Engineer: This site mixes exposed hydrophobic side chains with charged ones and a strand's backbone, so a binder has to cover the greasy part without stranding polar groups. The target is an antibiotic biosynthesis monooxygenase from Gluconobacter, and the binder is a 79-residue minibinder.

Target: MSHAACVVAILTVSSDQARELELELVRCIVASRAEEGCQRYVISRDQDHAGRFTAEERWASTEAFEQHLETPHFRSLAALLDRLGASVQLMKVTPLDEISDAI

Starting binder: MRRRRRFIRRLRRRLVDVFTNTGGDFERQAREIAEILREMRREGIDEAERLEEKLRRASNSAALLYLIVEILQVLRRAQ

Structure prediction before any mutation:
Amino acid sequence: MSHAACVVAILTVSSDQARELELELVRCIVASRAEEGCQRYVISRDQDHAGRFTAEERWASTEAFEQHLETPHFRSLAALLDRLGASVQLMKVTPLDEISDAI
Amino acid sequence: MRRRRRFIRRLRRRLVDVFTNTGGDFERQAREIAEILREMRREGIDEAERLEEKLRRASNSAALLYLIVEILQVLRRAQ
Repeated sequence: MSHAACVVAILTVSSDQARELELELVRCIVASRAEEGCQRYVISRDQDHAGRFTAEERWASTEAFEQHLETPHFRSLAALLDRLGASVQLMKVTPLDEISDAI
Repeated sequence: MRRRRRFIRRLRRRLVDVFTNTGGDFERQAREIAEILREMRREGIDEAERLEEKLRRASNSAALLYLIVEILQVLRRAQ
């Protein structure tokens, strides 16, 4: 019943906190890609803003994304973001190349 | 029992949608979380009171994200 959940996130911290966040994000990449419902999990650093990172995620279902939010690795990331006072944007997205199956 | 499970499942779905909603609108996110916590209190989930206090102190999007994670844990234990 559920279909894929696609998420884009933007995480921003000050430049002097960037290294600490990056180390946690790398750990999260490894753990998140091991989750059963993870189909895509790519985190990138903004080349022009040392403290800004993007995440591009695809989860097999909304349930899989809910389970991701309850993992120890996501909980640790969320706690770090809170401690650092990070700016967090999360968007549920529809990839444009997935809504046109006639082309 | 079945009513409680459906209630918890509905709230979990709403929580997931709160943060993935549009545009990073802090006020809208905080309002939706407050509404969810009130529903939890009405259903006898006492931890909601502590979480309402955390919501009042939340001043940025990261605090709201961490709060959502905590609420999900409370709902998991309540089902």

Analyst: All structures and outcomes here come from prediction and may not reflect real binding. The binder engages through helix 1, including Phe19, and helix 4, including Ala62, Leu65 and Tyr66. Each round's substitutions are made in the best binder so far, the parent sequence.

Engineer: Would I regret ordering D17R with Y66D?

Analyst: Probably; predicted binding gets far worse. Binder Asp17 forms a salt bridge with target Lys92, while Arg17 finds no steady partner. Binder Tyr66 rests on target Ala78, Ala79 and Asp82; Asp66 loses Ala79 and brings its negative charge near Asp82. Both changes plausibly hurt.

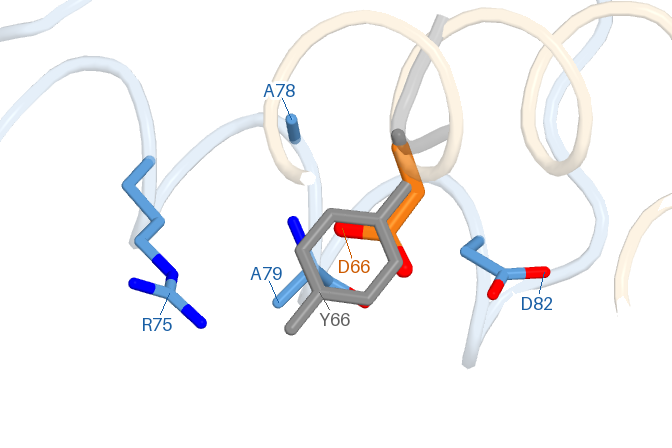
Y66D near target Ala78, Ala79 and Asp82, with the old side chain gray, the new one orange and target residues blue. Each close-up shows one of several predicted models, with close polar atoms joined by dashes; a bond that most other predictions lack is treated as absent in the text.

Engineer: Tag A62T with L72R: better, worse or tie?

Analyst: Far worse, by prediction. Binder Ala62 sits against target Leu81 and Ala86. Thr62 reaches more neighbors, but binder Ser61 loses its hydrogen bond to target Val88's backbone. Arg72 trades leucine's contact with target Leu69 for salt bridges to Glu66 and Glu70. These apparently don't repay the lost contacts.

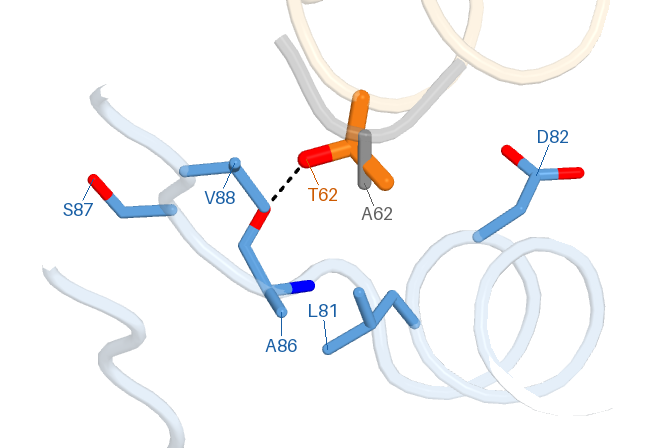
A62T beside target Leu81, Asp82, Ala86 and Val88.

Engineer: Does F19P with A62E improve on the parent sequence?

Analyst: No, predicted binding declines sharply, and the binder has no reliable placement. Proline tends to disrupt helices and removes the Phe19 ring that covers target Val88 and Leu90. Glu62 would put a charge near target Asp82. Either could be responsible.

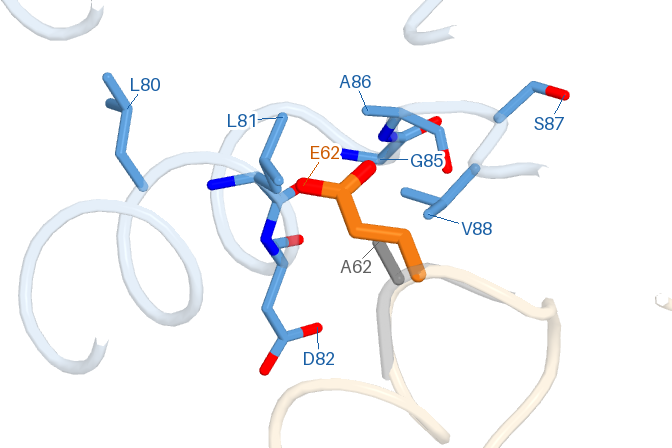
A62E overlaid on the parent's pose, near target Leu81, Asp82 and Ala86.

Engineer: Would I regret F19Y with Y66E?

Analyst: Probably; binding is expected to worsen. Binder Tyr19 keeps target Leu90 but exchanges Val88 for Phe65 and Leu69. Glu66, like aspartate, loses target Ala79 and approaches Asp82, suggesting repulsion again.

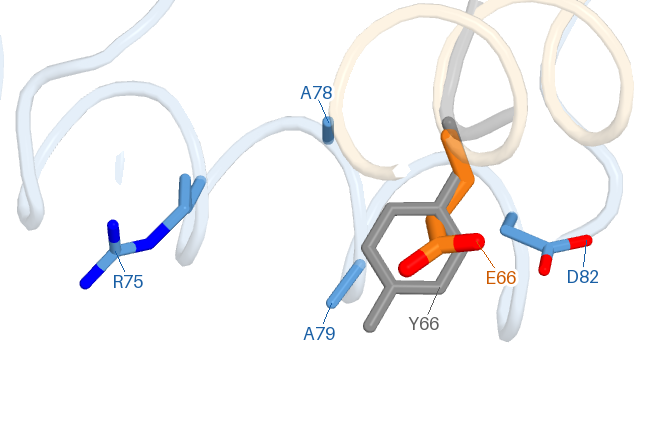
Y66E facing target Ala78, Ala79 and Asp82.

Engineer: How would you tag A62G with L65F?

Analyst: Far worse, as modelled. Binder Gly62 makes a backbone-to-backbone hydrogen bond with target Ala86. Binder Leu65 lies on target Phe74 and Ala78; its replacement leaves Ala78 for Val88 and Leu90, while binder Phe19 loses Val88. The two rings may compete for space.

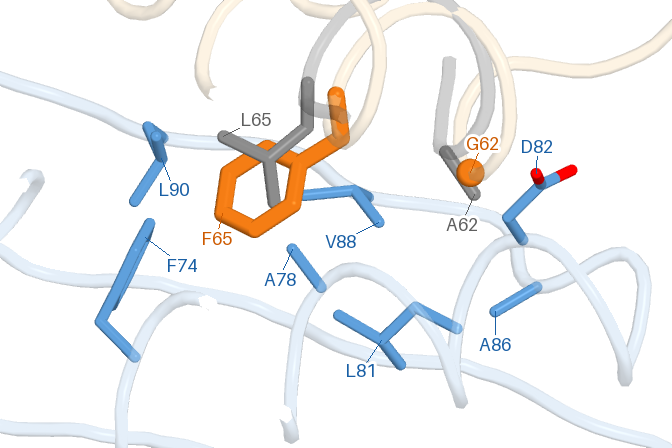
L65F and A62G among target Phe74, Ala78, Ala86, Val88 and Leu90.

Engineer: Is A62M with V69I an improvement?

Analyst: No, computed binding falls steeply, with no trustworthy pose. Both substitutions enlarge helix 4 side chains already touching the target, Val69 doing so at target Phe74 and Arg75. Crowding is a reasonable guess.

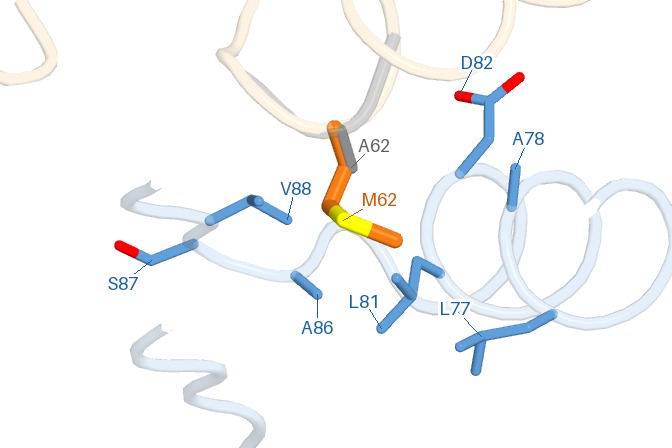
A62M superimposed on the parent's pose, beside target Leu81, Ala86 and Val88.

Engineer: Is F19Y with A63M an order I'd regret?

Analyst: Probably; the prediction is far worse. Binder Tyr19 shifts as before, and Met63, like alanine, only grazes target Asp82. Binder Arg13 and Asp17 lose their salt bridges to target Glu66 and Lys92. Tyrosine's hydroxyl may suit this hydrophobic patch poorly, though it isn't tested alone.

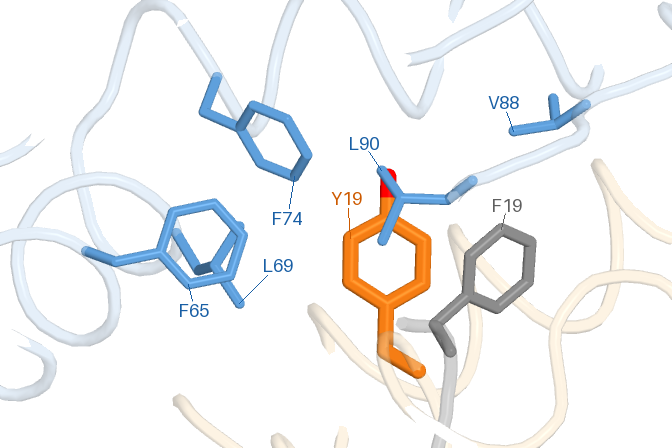
F19Y among target Phe65, Leu69, Val88 and Leu90.

Engineer: Which tag goes on R13G with A62V?

Analyst: Far worse in the model, which cannot settle on a pose. Gly13 removes the arginine that contacts target Thr62 and Glu66, and may loosen helix 1. Val62 adds branching next to target Leu81.

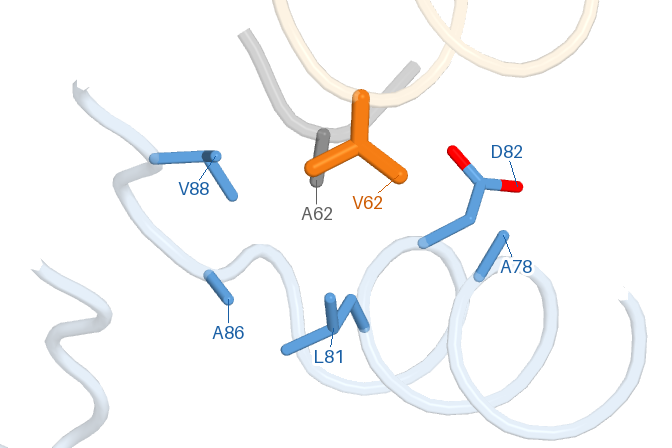
A62V next to target Leu81, Ala86 and Val88.

Engineer: Does A63W with L65F beat the parent sequence?

Analyst: No, predicted binding drops heavily, and the placement is uncertain. Trp63 adds bulk at the interface's rim. Both variants with phenylalanine at binder position 65 fare badly, which casts suspicion on that ring without isolating it.

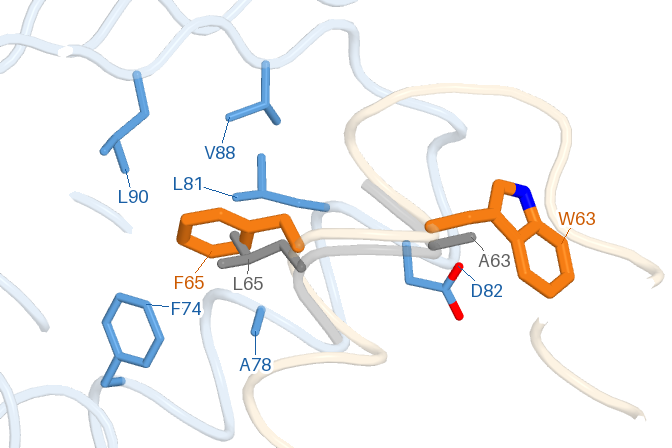
L65F and A63W near target Phe74, Ala78 and Asp82.

Engineer: Would I regret A62K with L65I?

Analyst: Probably; expected binding is far worse, with no dependable pose. Lys62 is long and charged where alanine fits against target Leu81. Ile65 branches closer to the backbone than leucine and may fit target Phe74 and Ala78 less well.

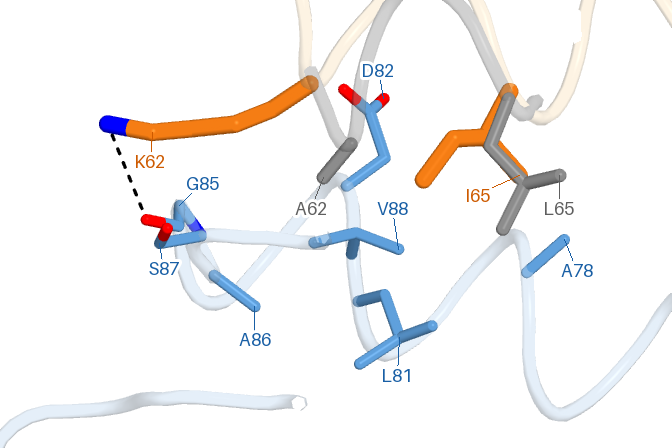
A62K and L65I near target Ala78, Leu81 and Ala86.

Engineer: Better, worse or tie for R12N with Y66T?

Analyst: Far worse, the prediction says. Binder Arg12 pairs with target Glu66 and Glu70, whereas Asn12 only brushes Glu66, and binder Arg13 loses its bridge too. Thr66 replaces tyrosine's broad packing with a hydrogen bond to target Ala78's backbone. Losses on both helices likely contribute.

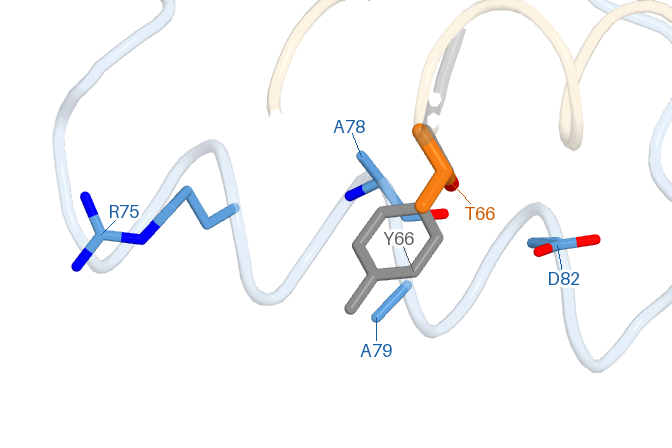
Y66T opposite target Ala78, Ala79 and Asp82.

Engineer: Does D17E with F19W improve binding?

Analyst: No, modelled binding declines. Binder Glu17 keeps the charge but loses the bridge to target Lys92, so reach seems to matter. Trp19 covers target Val88 and Leu90 just as phenylalanine does, while binder Gln73 loses its hydrogen bond to target Arg75.

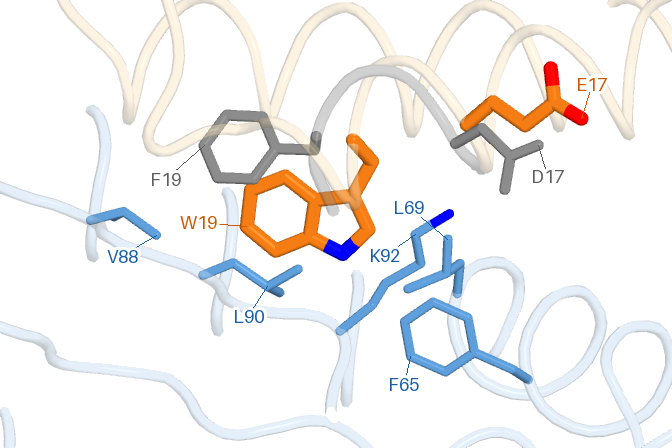
F19W and D17E near target Val88, Leu90 and Lys92.

Engineer: Would I regret F19L with A62G?

Analyst: No, predicted binding improves, and this becomes the parent sequence. Binder Leu19 keeps target Leu90 and swaps Val88 for Leu69. Gly62 gives up alanine's packing for the backbone hydrogen bond with target Ala86. Smaller residues may let the chains seat more closely. Gly62 also appears in the poor L65F variant, so its benefit, if any, depends on its company.

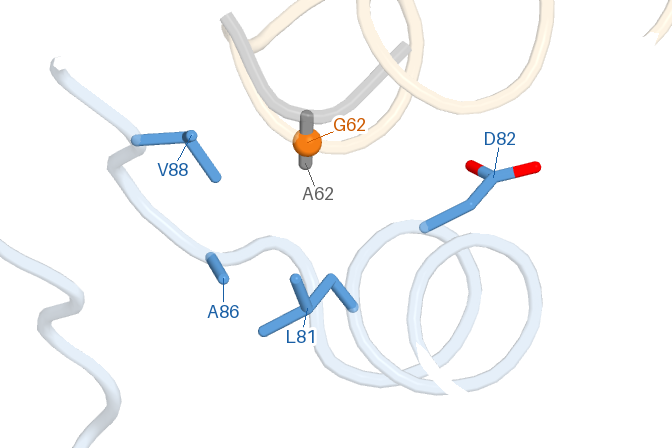
A62G beside target Leu81, Ala86 and Val88.

Engineer: What's the tag for T20I with E70R?

Analyst: A predicted tie, so neither is kept. Binder Ile20 adds target Phe65 to threonine's contact with Lys92. Binder Glu70 only skims target Arg75, and Arg70 has no stable partner. Binder Tyr66 loses a hydrogen bond it makes to that arginine in the parent. Small gains and losses may cancel.

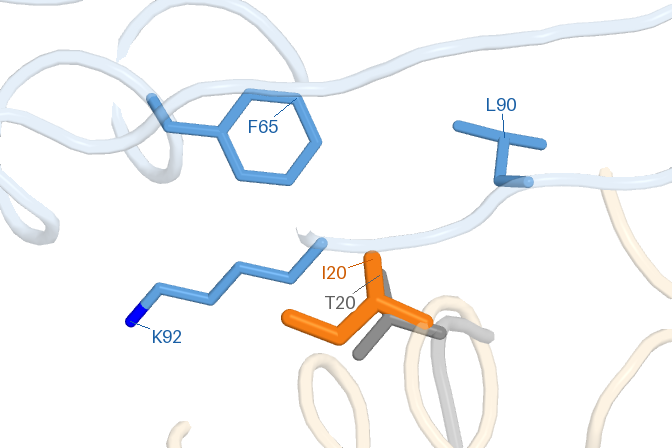
T20I near target Phe65, Leu90 and Lys92.

Engineer: Does S61T with Y66N improve on the parent sequence?

Analyst: Yes, computed binding improves, and both carry forward. Binder Thr61 preserves serine's packing and hydrogen bond at target Val88. Asn66 loses tyrosine's contacts with target Arg75 but still lies on Ala78, Ala79 and Asp82, adding hydrogen bonds to Asp82 and Ala79's backbone. A neutral amide can donate where the acids likely repel, though the pair shares the credit.

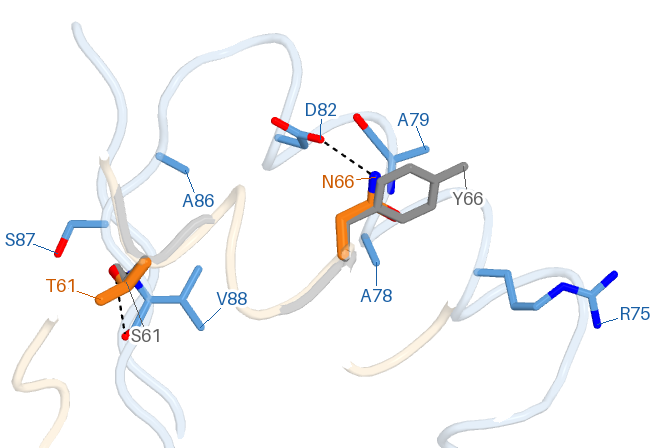
Y66N and S61T near target Ala79, Asp82 and Val88.

Engineer: Would I regret N60F with T61W?

Analyst: Probably; predicted binding is far worse. Binder Phe60, in a loop, adds target Asp82 to asparagine's contact with Gly85. Trp61 touches target Ser87 and Val88 but loses the hydrogen bond to Val88's backbone, and binder Gly23 loses its bond to target Gln89. Bulk apparently cannot replace those polar links.

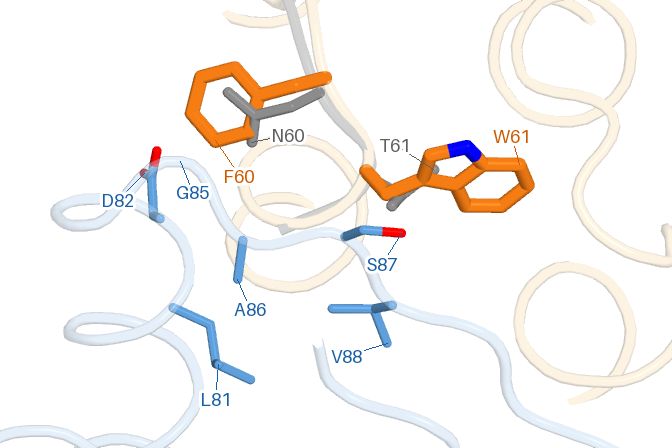
T61W and N60F near target Asp82, Gly85, Ser87 and Val88.

Engineer: Which design comes out best overall?

Analyst: The one carrying F19L, S61T, A62G and Y66N. It is predicted to bind far better than the start, with a confidently modelled interface.

Final binder: MRRRRRFIRRLRRRLVDVLTNTGGDFERQAREIAEILREMRREGIDEAERLEEKLRRASNTGALLNLIVEILQVLRRAQ

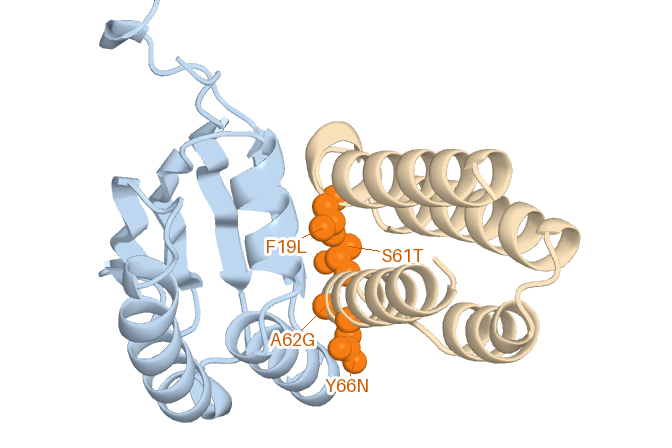
The final complex, with the target pale blue, the binder pale orange and changed side chains as orange spheres.

Engineer: What does this target want from a binder?

Analyst: The predictions favor moderate hydrophobic side chains: binder Val16 and Leu19 against target Leu69, and binder Leu65 and Val69 over target Phe74 and Ala78. They favor a small hydroxyl residue at binder position 61 for target Val88's backbone, glycine at 62 for target Ala86, and a neutral hydrogen-bond donor at 66 for target Asp82. Around the edge, binder Arg12 and Arg76 pair with target Glu70, and binder Asp17 with target Lys92. They disfavor anything larger than alanine at binder position 62, acids at 66, proline at 19, and big rings at 19, 61 or 65. Since substitutions all come in pairs, each single-position preference remains an inference.